Student: The target is the bacterial HTH-type transcriptional regulator SinR: MAKVNVKEYREKKNYTLRQLARISGVAKSTISKVENGRCSPSINTLEKIAIGLNVRITDLFESDYK

The starting antibody Fv is: VH: QVQLVESGPALVKPTQTLTLTCSFSGFSLSDDGVDVSWIRQPPGKALEWLALIFGDDDKSYSSSLKTRLTISKDTSKSQVVLTMTNMDPVDTATYYCARSLFDEEEVIYALDLWGRGTLVTVSS VL: QPVLTQPPSASGTPGQRVTISCSGSSSKFADYHVSWYQQVPGTAPKLLIYGDDKRPSGVPDRFSGSKSATSASLAISGLQSEDEADYYCAAHKNGISAQWVFGGGTKLTVL

Predicted complex (target, then binder):
Amino acid sequence: MAKVNVKEYREKKNYTLRQLARISGVAKSTISKVENGRCSPSINTLEKIAIGLNVRITDLFESDYK
Amino acid sequence: QVQLVESGPALVKPTQTLTLTCSFSGFSLSDDGVDVSWIRQPPGKALEWLALIFGDDDKSYSSSLKTRLTISKDTSKSQVVLTMTNMDPVDTATYYCARSLFDEEEVIYALDLWGRGTLVTVSS
Amino acid sequence: QPVLTQPPSASGTPGQRVTISCSGSSSKFADYHVSWYQQVPGTAPKLLIYGDDKRPSGVPDRFSGSKSATSASLAISGLQSEDEADYYCAAHKNGISAQWVFGGGTKLTVL
């Protein structure tokens, strides 16, 4: 099962959840749920977060089937 | 009481630099969910956004005017300053400062409070 | 960033419903949120609608907003003489560098 890892990349930038919400256009509560494994984000949500963090979408998840 | 007040009014000559100060009270730019924008309105014409500054010092400028604008803040004085270089008679307008609030769950901004505006006249 | 196009004027009689449109020029307009501002001549603009359809405290519920992928609309029901003003739509998009863009404004006349 794919593992999402947004928190590590956000913390490397020293962004708060509020700052990432501002930059990515993704609600703060959604980012929090994604980071805690409480929801599976859509590809579009991961793309918004990846743009905000200046990383690739593929950086934000781990899977054997990449 | 929450309010913003622009400095001025001002009369400047072509090529001179305009400096406007927005003095505000009842809120602080220490909150990263609040920003101050400058907007202008030439007589009888539409509103035009110029620049904004966040409490974390992030800034944004109108792309058409970016080379002429500088925005800064002094959080301890509750002030935001706009500088616009190389003024021209077409820059004659009422200049407003306005507060924007950011709703982090809806991911939206609102220009919820405006100053009264200040007239800047650029005479040839 | 999109260009926001509004009709230059609109009119209605007291008690009627009037709508003012705001058309986005860019295919990316769907990513923007719209707010509406009322400007009585000689005064500063006042926020009426934000986040496409939300009313701040103190704005009568006869003002409402809506938005689609290509346009936004301000509706005023129960039109009153004091509603005679200029109305501006504005859009913003989140990102590394947030920006505002304003429509050209609509002069509403109450007949």

Tutor: All structures and effects on binding here are computed rather than measured, and reflect how a structure prediction model scores the interface.

Student: Numbering each chain sequentially, the first step puts lysine in place of heavy Glu104 and isoleucine in place of heavy Val107. What happens?

Tutor: It is inferior by the score, so the start remains the parent. Neither design docks convincingly, leaving no contacts to explain why.

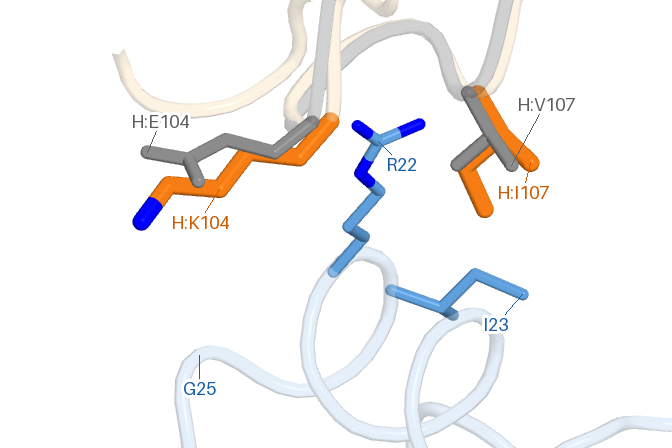
Heavy Lys104 and Ile107 (orange) overlay the old side chains (gray), with target Arg22, Ile23 and Gly25 (blue). Each close-up shows one of several predicted models, with close polar atoms joined by dashes; the text counts only contacts that most of the models share.

Student: And glycine in place of heavy Val107, with methionine in place of heavy Tyr109?

Tutor: That is predicted to weaken binding and is dropped. Again there is no reliable pose to interpret.

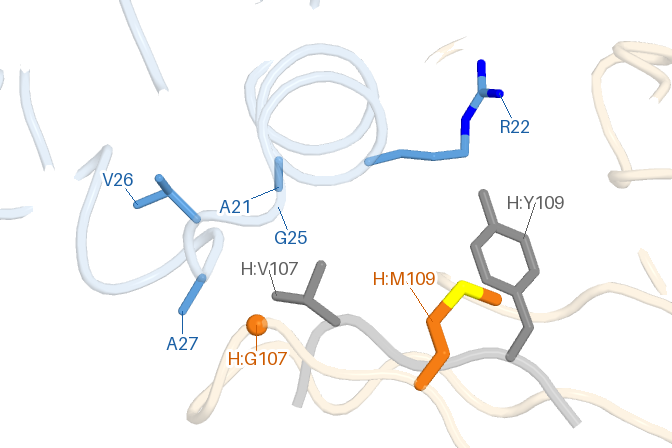
Mutations to heavy Gly107 and Met109, with target Ala21, Arg22 and Val26.

Student: What about glutamate in place of heavy Phe54, tyrosine in place of heavy Glu104 and valine in place of light Ile96?

Tutor: The modelled interaction gets weaker. Placement stays uncertain, and the parent stands.

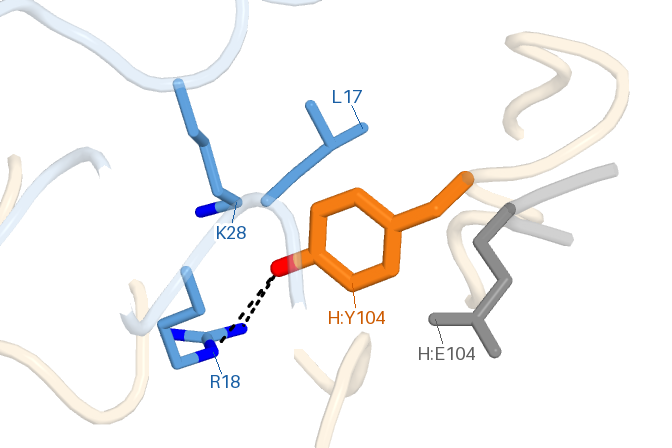
Tyrosine in place of heavy Glu104, overlaid, with target Leu17, Arg18 and Lys28.

Student: Arginine in place of heavy Gly33 and leucine in place of heavy Val107?

Tutor: This is predicted to bind more tightly and becomes the parent. A well-defined pose appears: heavy Arg33 lies against target Arg18 and hydrogen-bonds to it through its own backbone. Heavy Leu107 covers target Ala21, Gly25, Val26 and Ala27. These small residues plausibly suit a hydrophobic side chain reaching further than valine, though either mutation could drive the gain.

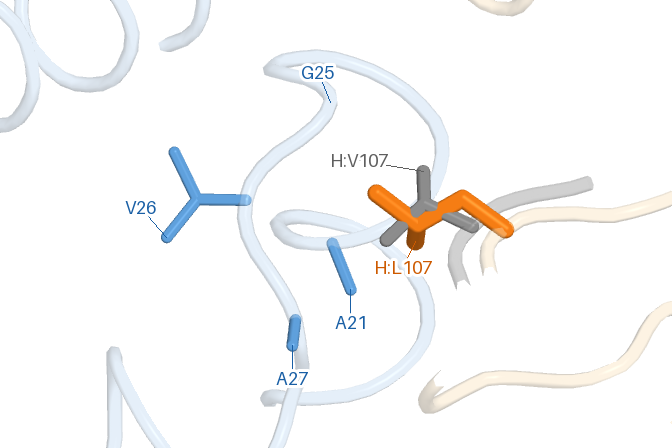
Leucine in place of heavy Val107, with target Ala21, Gly25, Val26 and Ala27.

Student: Glutamate in place of both heavy Phe54 and light Gly95?

Tutor: Far inferior by the score, so both are discarded. In the parent, heavy Phe54 rests against target Arg22, and light Gly95 grazes target Arg22 and Ile23. The variant has no dependable pose, so adding acids near an arginine is not automatically helpful.

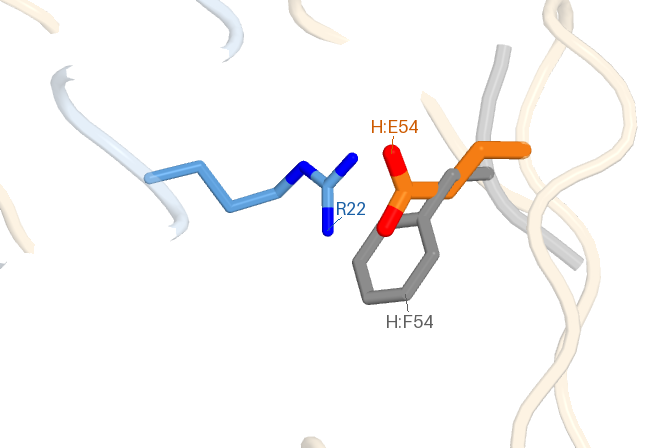
Glutamate in place of heavy Phe54, on the parent's pose, with target Arg22.

Student: How about serine in place of heavy Glu105 and phenylalanine in place of heavy Tyr109?

Tutor: Predicted binding is much weaker, and the parent stays. Its heavy Glu105 hydrogen-bonds to target Ser29, including the backbone, while heavy Tyr109 leans on target Arg22. Docking becomes uncertain, perhaps because serine cannot replace the carboxylate's bonds, although the missing tyrosine hydroxyl may also matter.

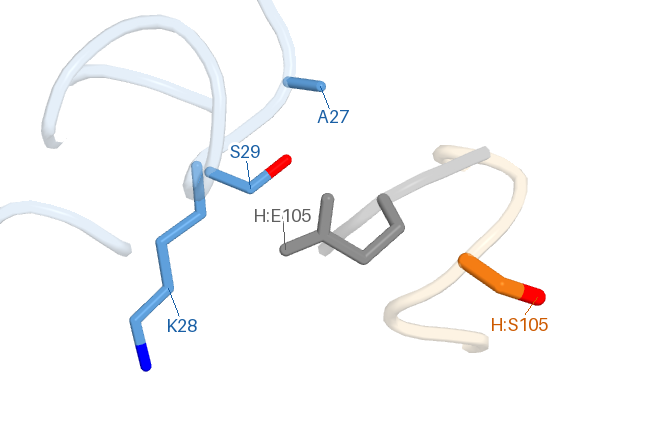
Serine in place of heavy Glu105, on the parent's pose, with target Ala27, Lys28 and Ser29.

Student: On the heavy chain, glycine in place of Asp32, glutamate in place of Asp56 and aspartate in place of Glu105?

Tutor: The modelled interaction gets stronger, and all three carry forward. Heavy Glu56 keeps the salt bridge to target Arg22, adds one to Arg18, and trades a hydrogen bond with Gln19 for one with Thr16, plausibly through its longer reach. Heavy Asp58 now bonds to target Gln19. Heavy Asp105 preserves the bonds to target Ser29, while heavy Gly32 gives up a backbone bond to target Arg18.

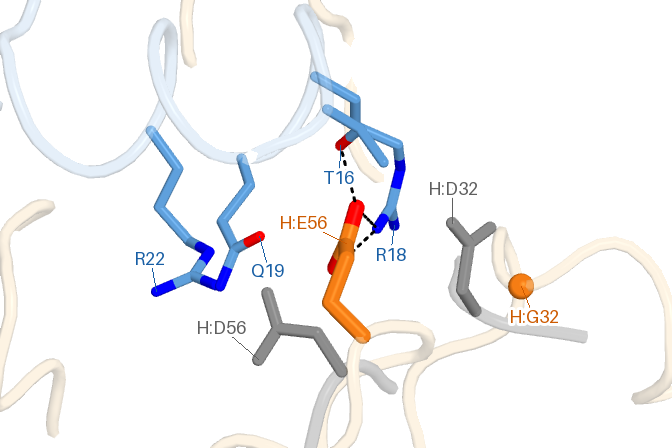
Mutations to heavy Glu56 and Gly32, with target Thr16, Arg18, Gln19 and Arg22.

Student: In the same chain, methionine in place of Glu56, isoleucine in place of Leu107 and tryptophan in place of Tyr109?

Tutor: This is predicted to bind far more weakly and is rejected. The pose shifts, and uncharged heavy Met56 lies against target Asn14, Tyr15 and Gln19 without glutamate's salt bridges. Heavy Ile107 misses target Ala21, and heavy Trp109 loses tyrosine's hydrogen bond and packing with target Arg22. Any of these could contribute.

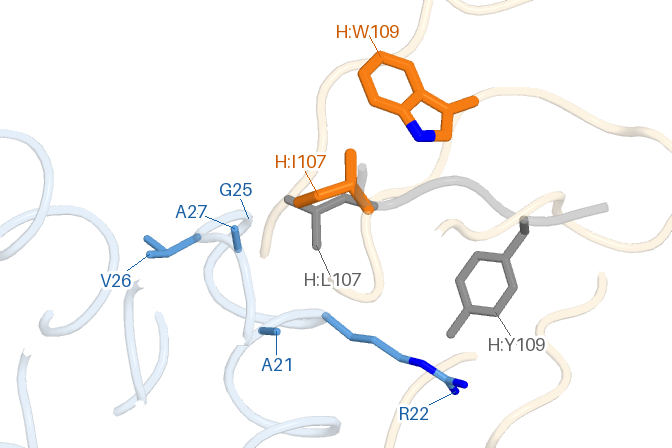
Mutations to heavy Ile107 and Trp109, with target Ala21, Arg22 and Val26.

Student: On the light chain, asparagine in place of Ser97 and leucine in place of Ala98?

Tutor: Superior by the score, giving a new parent. Light Asn97, like the serine, makes no stable contact, and light Leu98 only brushes target Arg22. The benefit may be indirect: light Gly95 gains a backbone hydrogen bond to target Arg22, although heavy Arg33 loses its bond to target Arg18.

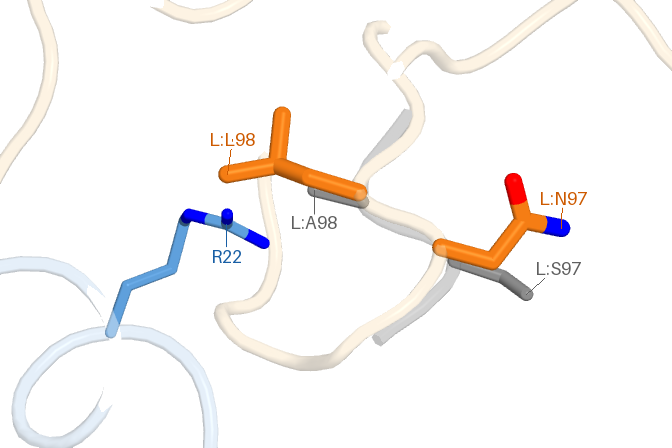
Mutations to light Asn97 and Leu98, with target Arg22.

Student: Alanine in place of both heavy Gly32 and Asp35?

Tutor: The modelled interaction gets much weaker, so neither stays. No clear pose survives. Heavy Gly32 hardly meets target Arg18, but heavy Asp35 forms a salt bridge with it, making the lost charge a likely cause.

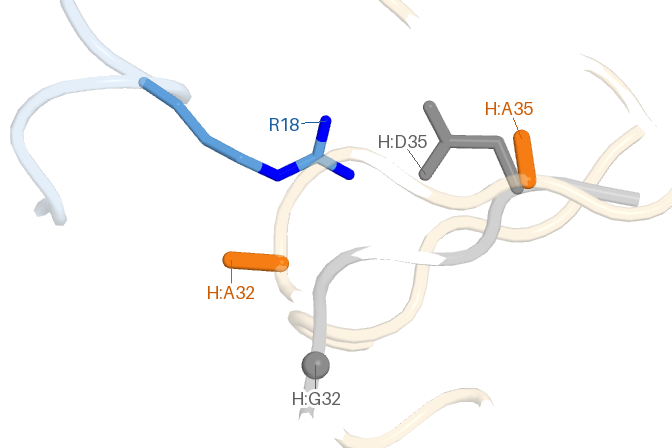
Mutations to heavy Ala32 and Ala35, on the parent's pose, with target Arg18.

Student: What of serine in place of Asp58, valine in place of Leu107 and arginine in place of Tyr109, all heavy?

Tutor: They are predicted to weaken binding and are dropped. Heavy Ser58 lacks aspartate's bond to target Gln19 and bridge to Arg22. Heavy Val107 misses target Ala21 and Val26, and heavy Arg109 scarcely contacts target Arg22, perhaps because like charges repel.

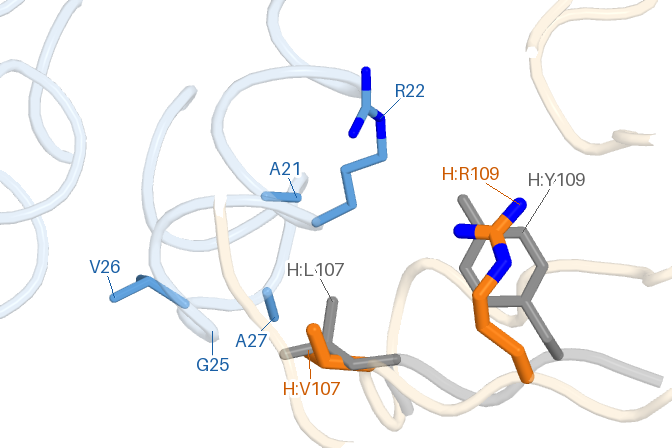
Mutations to heavy Val107 and Arg109, with target Ala21, Arg22 and Val26.

Student: Tyrosine in place of heavy Asp58, histidine in place of heavy Phe102 and lysine in place of light Asn94?

Tutor: Far inferior by the score; the parent holds. All three original residues border target Arg22. Removing an acid, changing a packing ring and adding positive charge there may together explain why docking becomes unreliable.

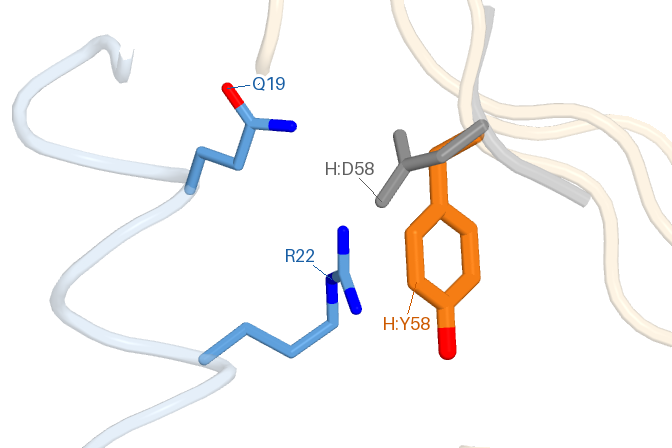
Tyrosine in place of heavy Asp58, with target Gln19 and Arg22.

Student: In the heavy chain, aspartate in place of Glu104, isoleucine in place of Asp105 and serine in place of Leu107?

Tutor: Predicted binding weakens sharply, and none is kept. The parent's heavy Glu104 holds target Lys28 by a salt bridge and a backbone hydrogen bond. With no trustworthy new pose, the reasons are inferences: aspartate may fall short, isoleucine's side chain cannot hydrogen-bond to target Ser29, and serine offers little hydrophobic surface.

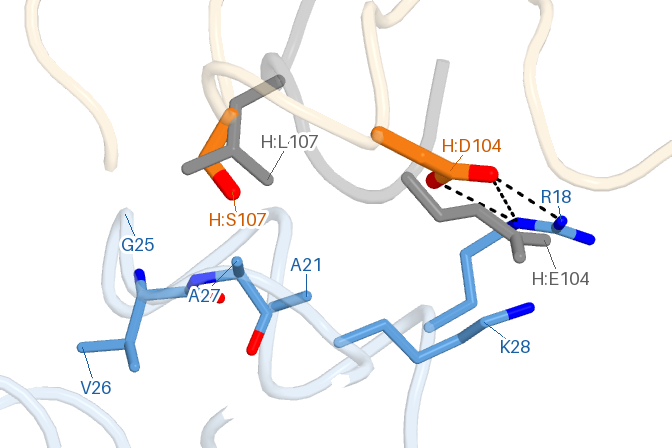
Mutations to heavy Asp104 and Ser107, with target Ala21, Val26 and Lys28.

Student: Tyrosine in place of heavy Glu56 and phenylalanine in place of light Gly95?

Tutor: This is predicted to bind much more weakly and is set aside. Its placement is unresolved. Tyrosine cannot reproduce the salt bridge to target Arg18, and phenylalanine may crowd the light loop where its backbone bonds to target Arg22.

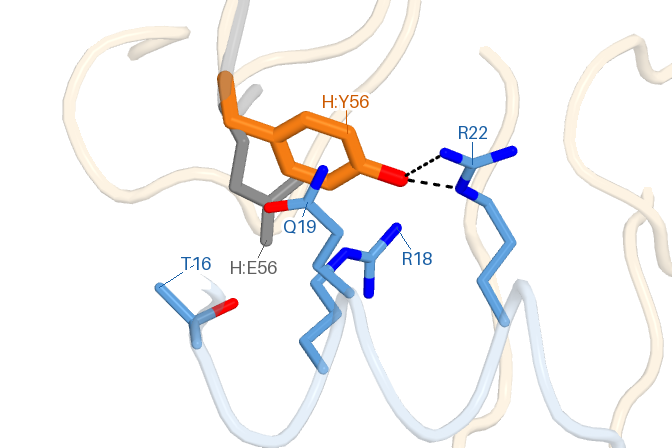
Tyrosine in place of heavy Glu56, with target Thr16, Arg18, Gln19 and Arg22.

Student: Leucine in place of heavy Arg33, glycine in place of heavy Phe54 and phenylalanine in place of light Leu98?

Tutor: Greatly inferior by the score, leaving the parent unchanged. Removing heavy Arg33's positive charge near target Lys28 might seem helpful, yet the pose becomes doubtful. Losing heavy Phe54's ring against target Arg22 is one possible reason.

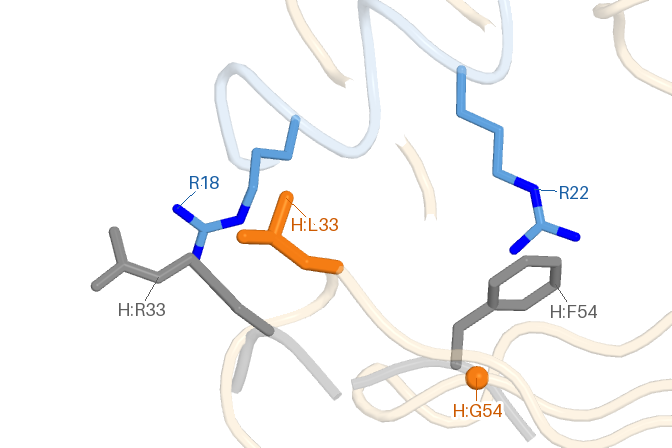
Mutations to heavy Leu33 and Gly54, with target Arg18 and Arg22.

Student: Asparagine in place of heavy Asp58, leucine in place of heavy Phe102 and valine in place of light Ile96?

Tutor: The modelled interaction gets far weaker, so these are discarded. They remove a charge and an aromatic ring beside target Arg22 and shorten a side chain touching target Ile23. No firm pose remains to separate their effects.

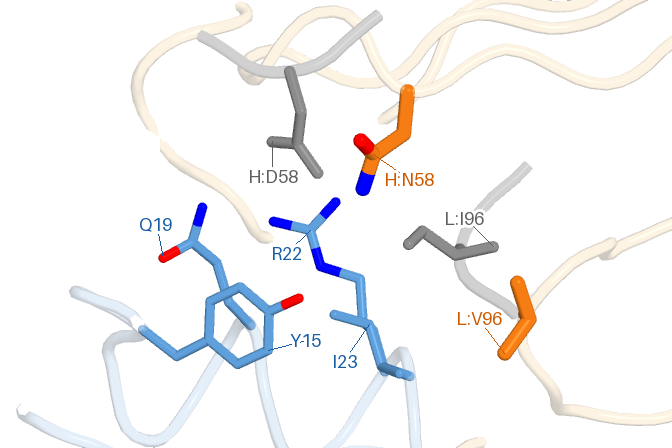
Mutations to heavy Asn58 and light Val96, with target Gln19, Arg22 and Ile23.

Student: Threonine in place of heavy Ser60, isoleucine in place of heavy Ser100 and threonine in place of light His92?

Tutor: This step is predicted to strengthen binding and is kept. None of these positions steadily contacts the target before or after, so they may act by adjusting the loops. Heavy Asp58 and light Asn94 now nestle against target Arg22, and light Asn94 bonds to that arginine's backbone, while light Gly95 loses its backbone-to-backbone bond.

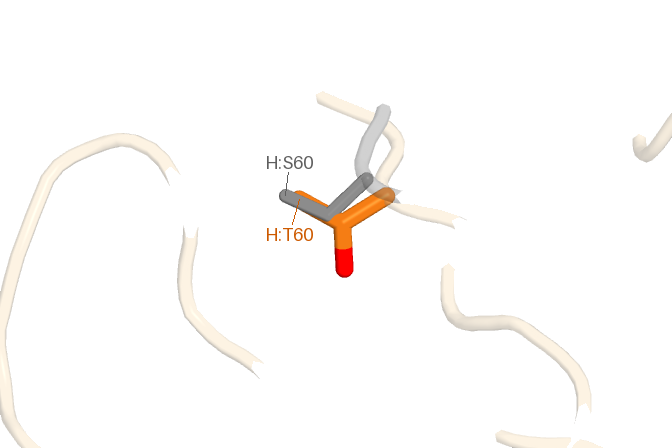
Threonine in place of heavy Ser60.

Student: Which design is best overall?

Tutor: That latest one, far superior to the start by the score: VH: QVQLVESGPALVKPTQTLTLTCSFSGFSLSDGRVDVSWIRQPPGKALEWLALIFGEDDKTYSSSLKTRLTISKDTSKSQVVLTMTNMDPVDTATYYCARILFDEDELIYALDLWGRGTLVTVSS VL: QPVLTQPPSASGTPGQRVTISCSGSSSKFADYHVSWYQQVPGTAPKLLIYGDDKRPSGVPDRFSGSKSATSASLAISGLQSEDEADYYCAATKNGINLQWVFGGGTKLTVL

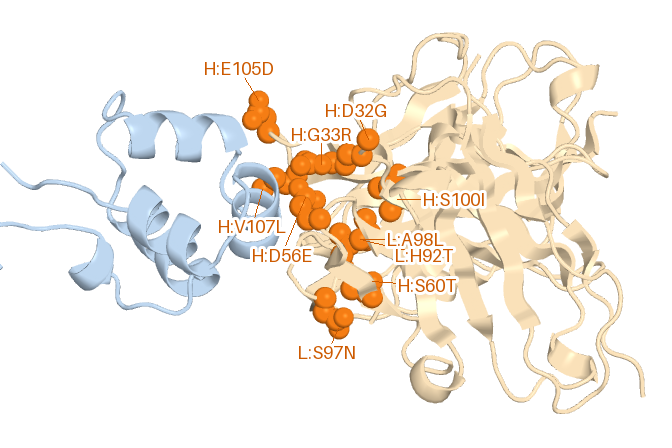
The final complex, with target pale blue, binder pale orange and mutated side chains as orange spheres.

Student: What does SinR want from a binder?

Tutor: The predictions favor acids and aromatic rings around its arginines. Heavy Asp35 and Glu56 pair with target Arg18, and heavy Asp58 with target Arg22. Heavy Phe54, Phe102 and Tyr109 enclose that second arginine, while light Asn94 and the backbone of light Gly95 and Ile96 hydrogen-bond to it.

They also favor heavy Glu104 against target Lys28, an acid at heavy 105 for target Ser29, and leucine at heavy 107 over target Ala21, Gly25 and Val26. They argue against stripping those acids or rings, replacing that leucine, enlarging light Gly95 or adding positive charge beside target Arg22. Because the mutations come in groups, each single-position preference remains an inference.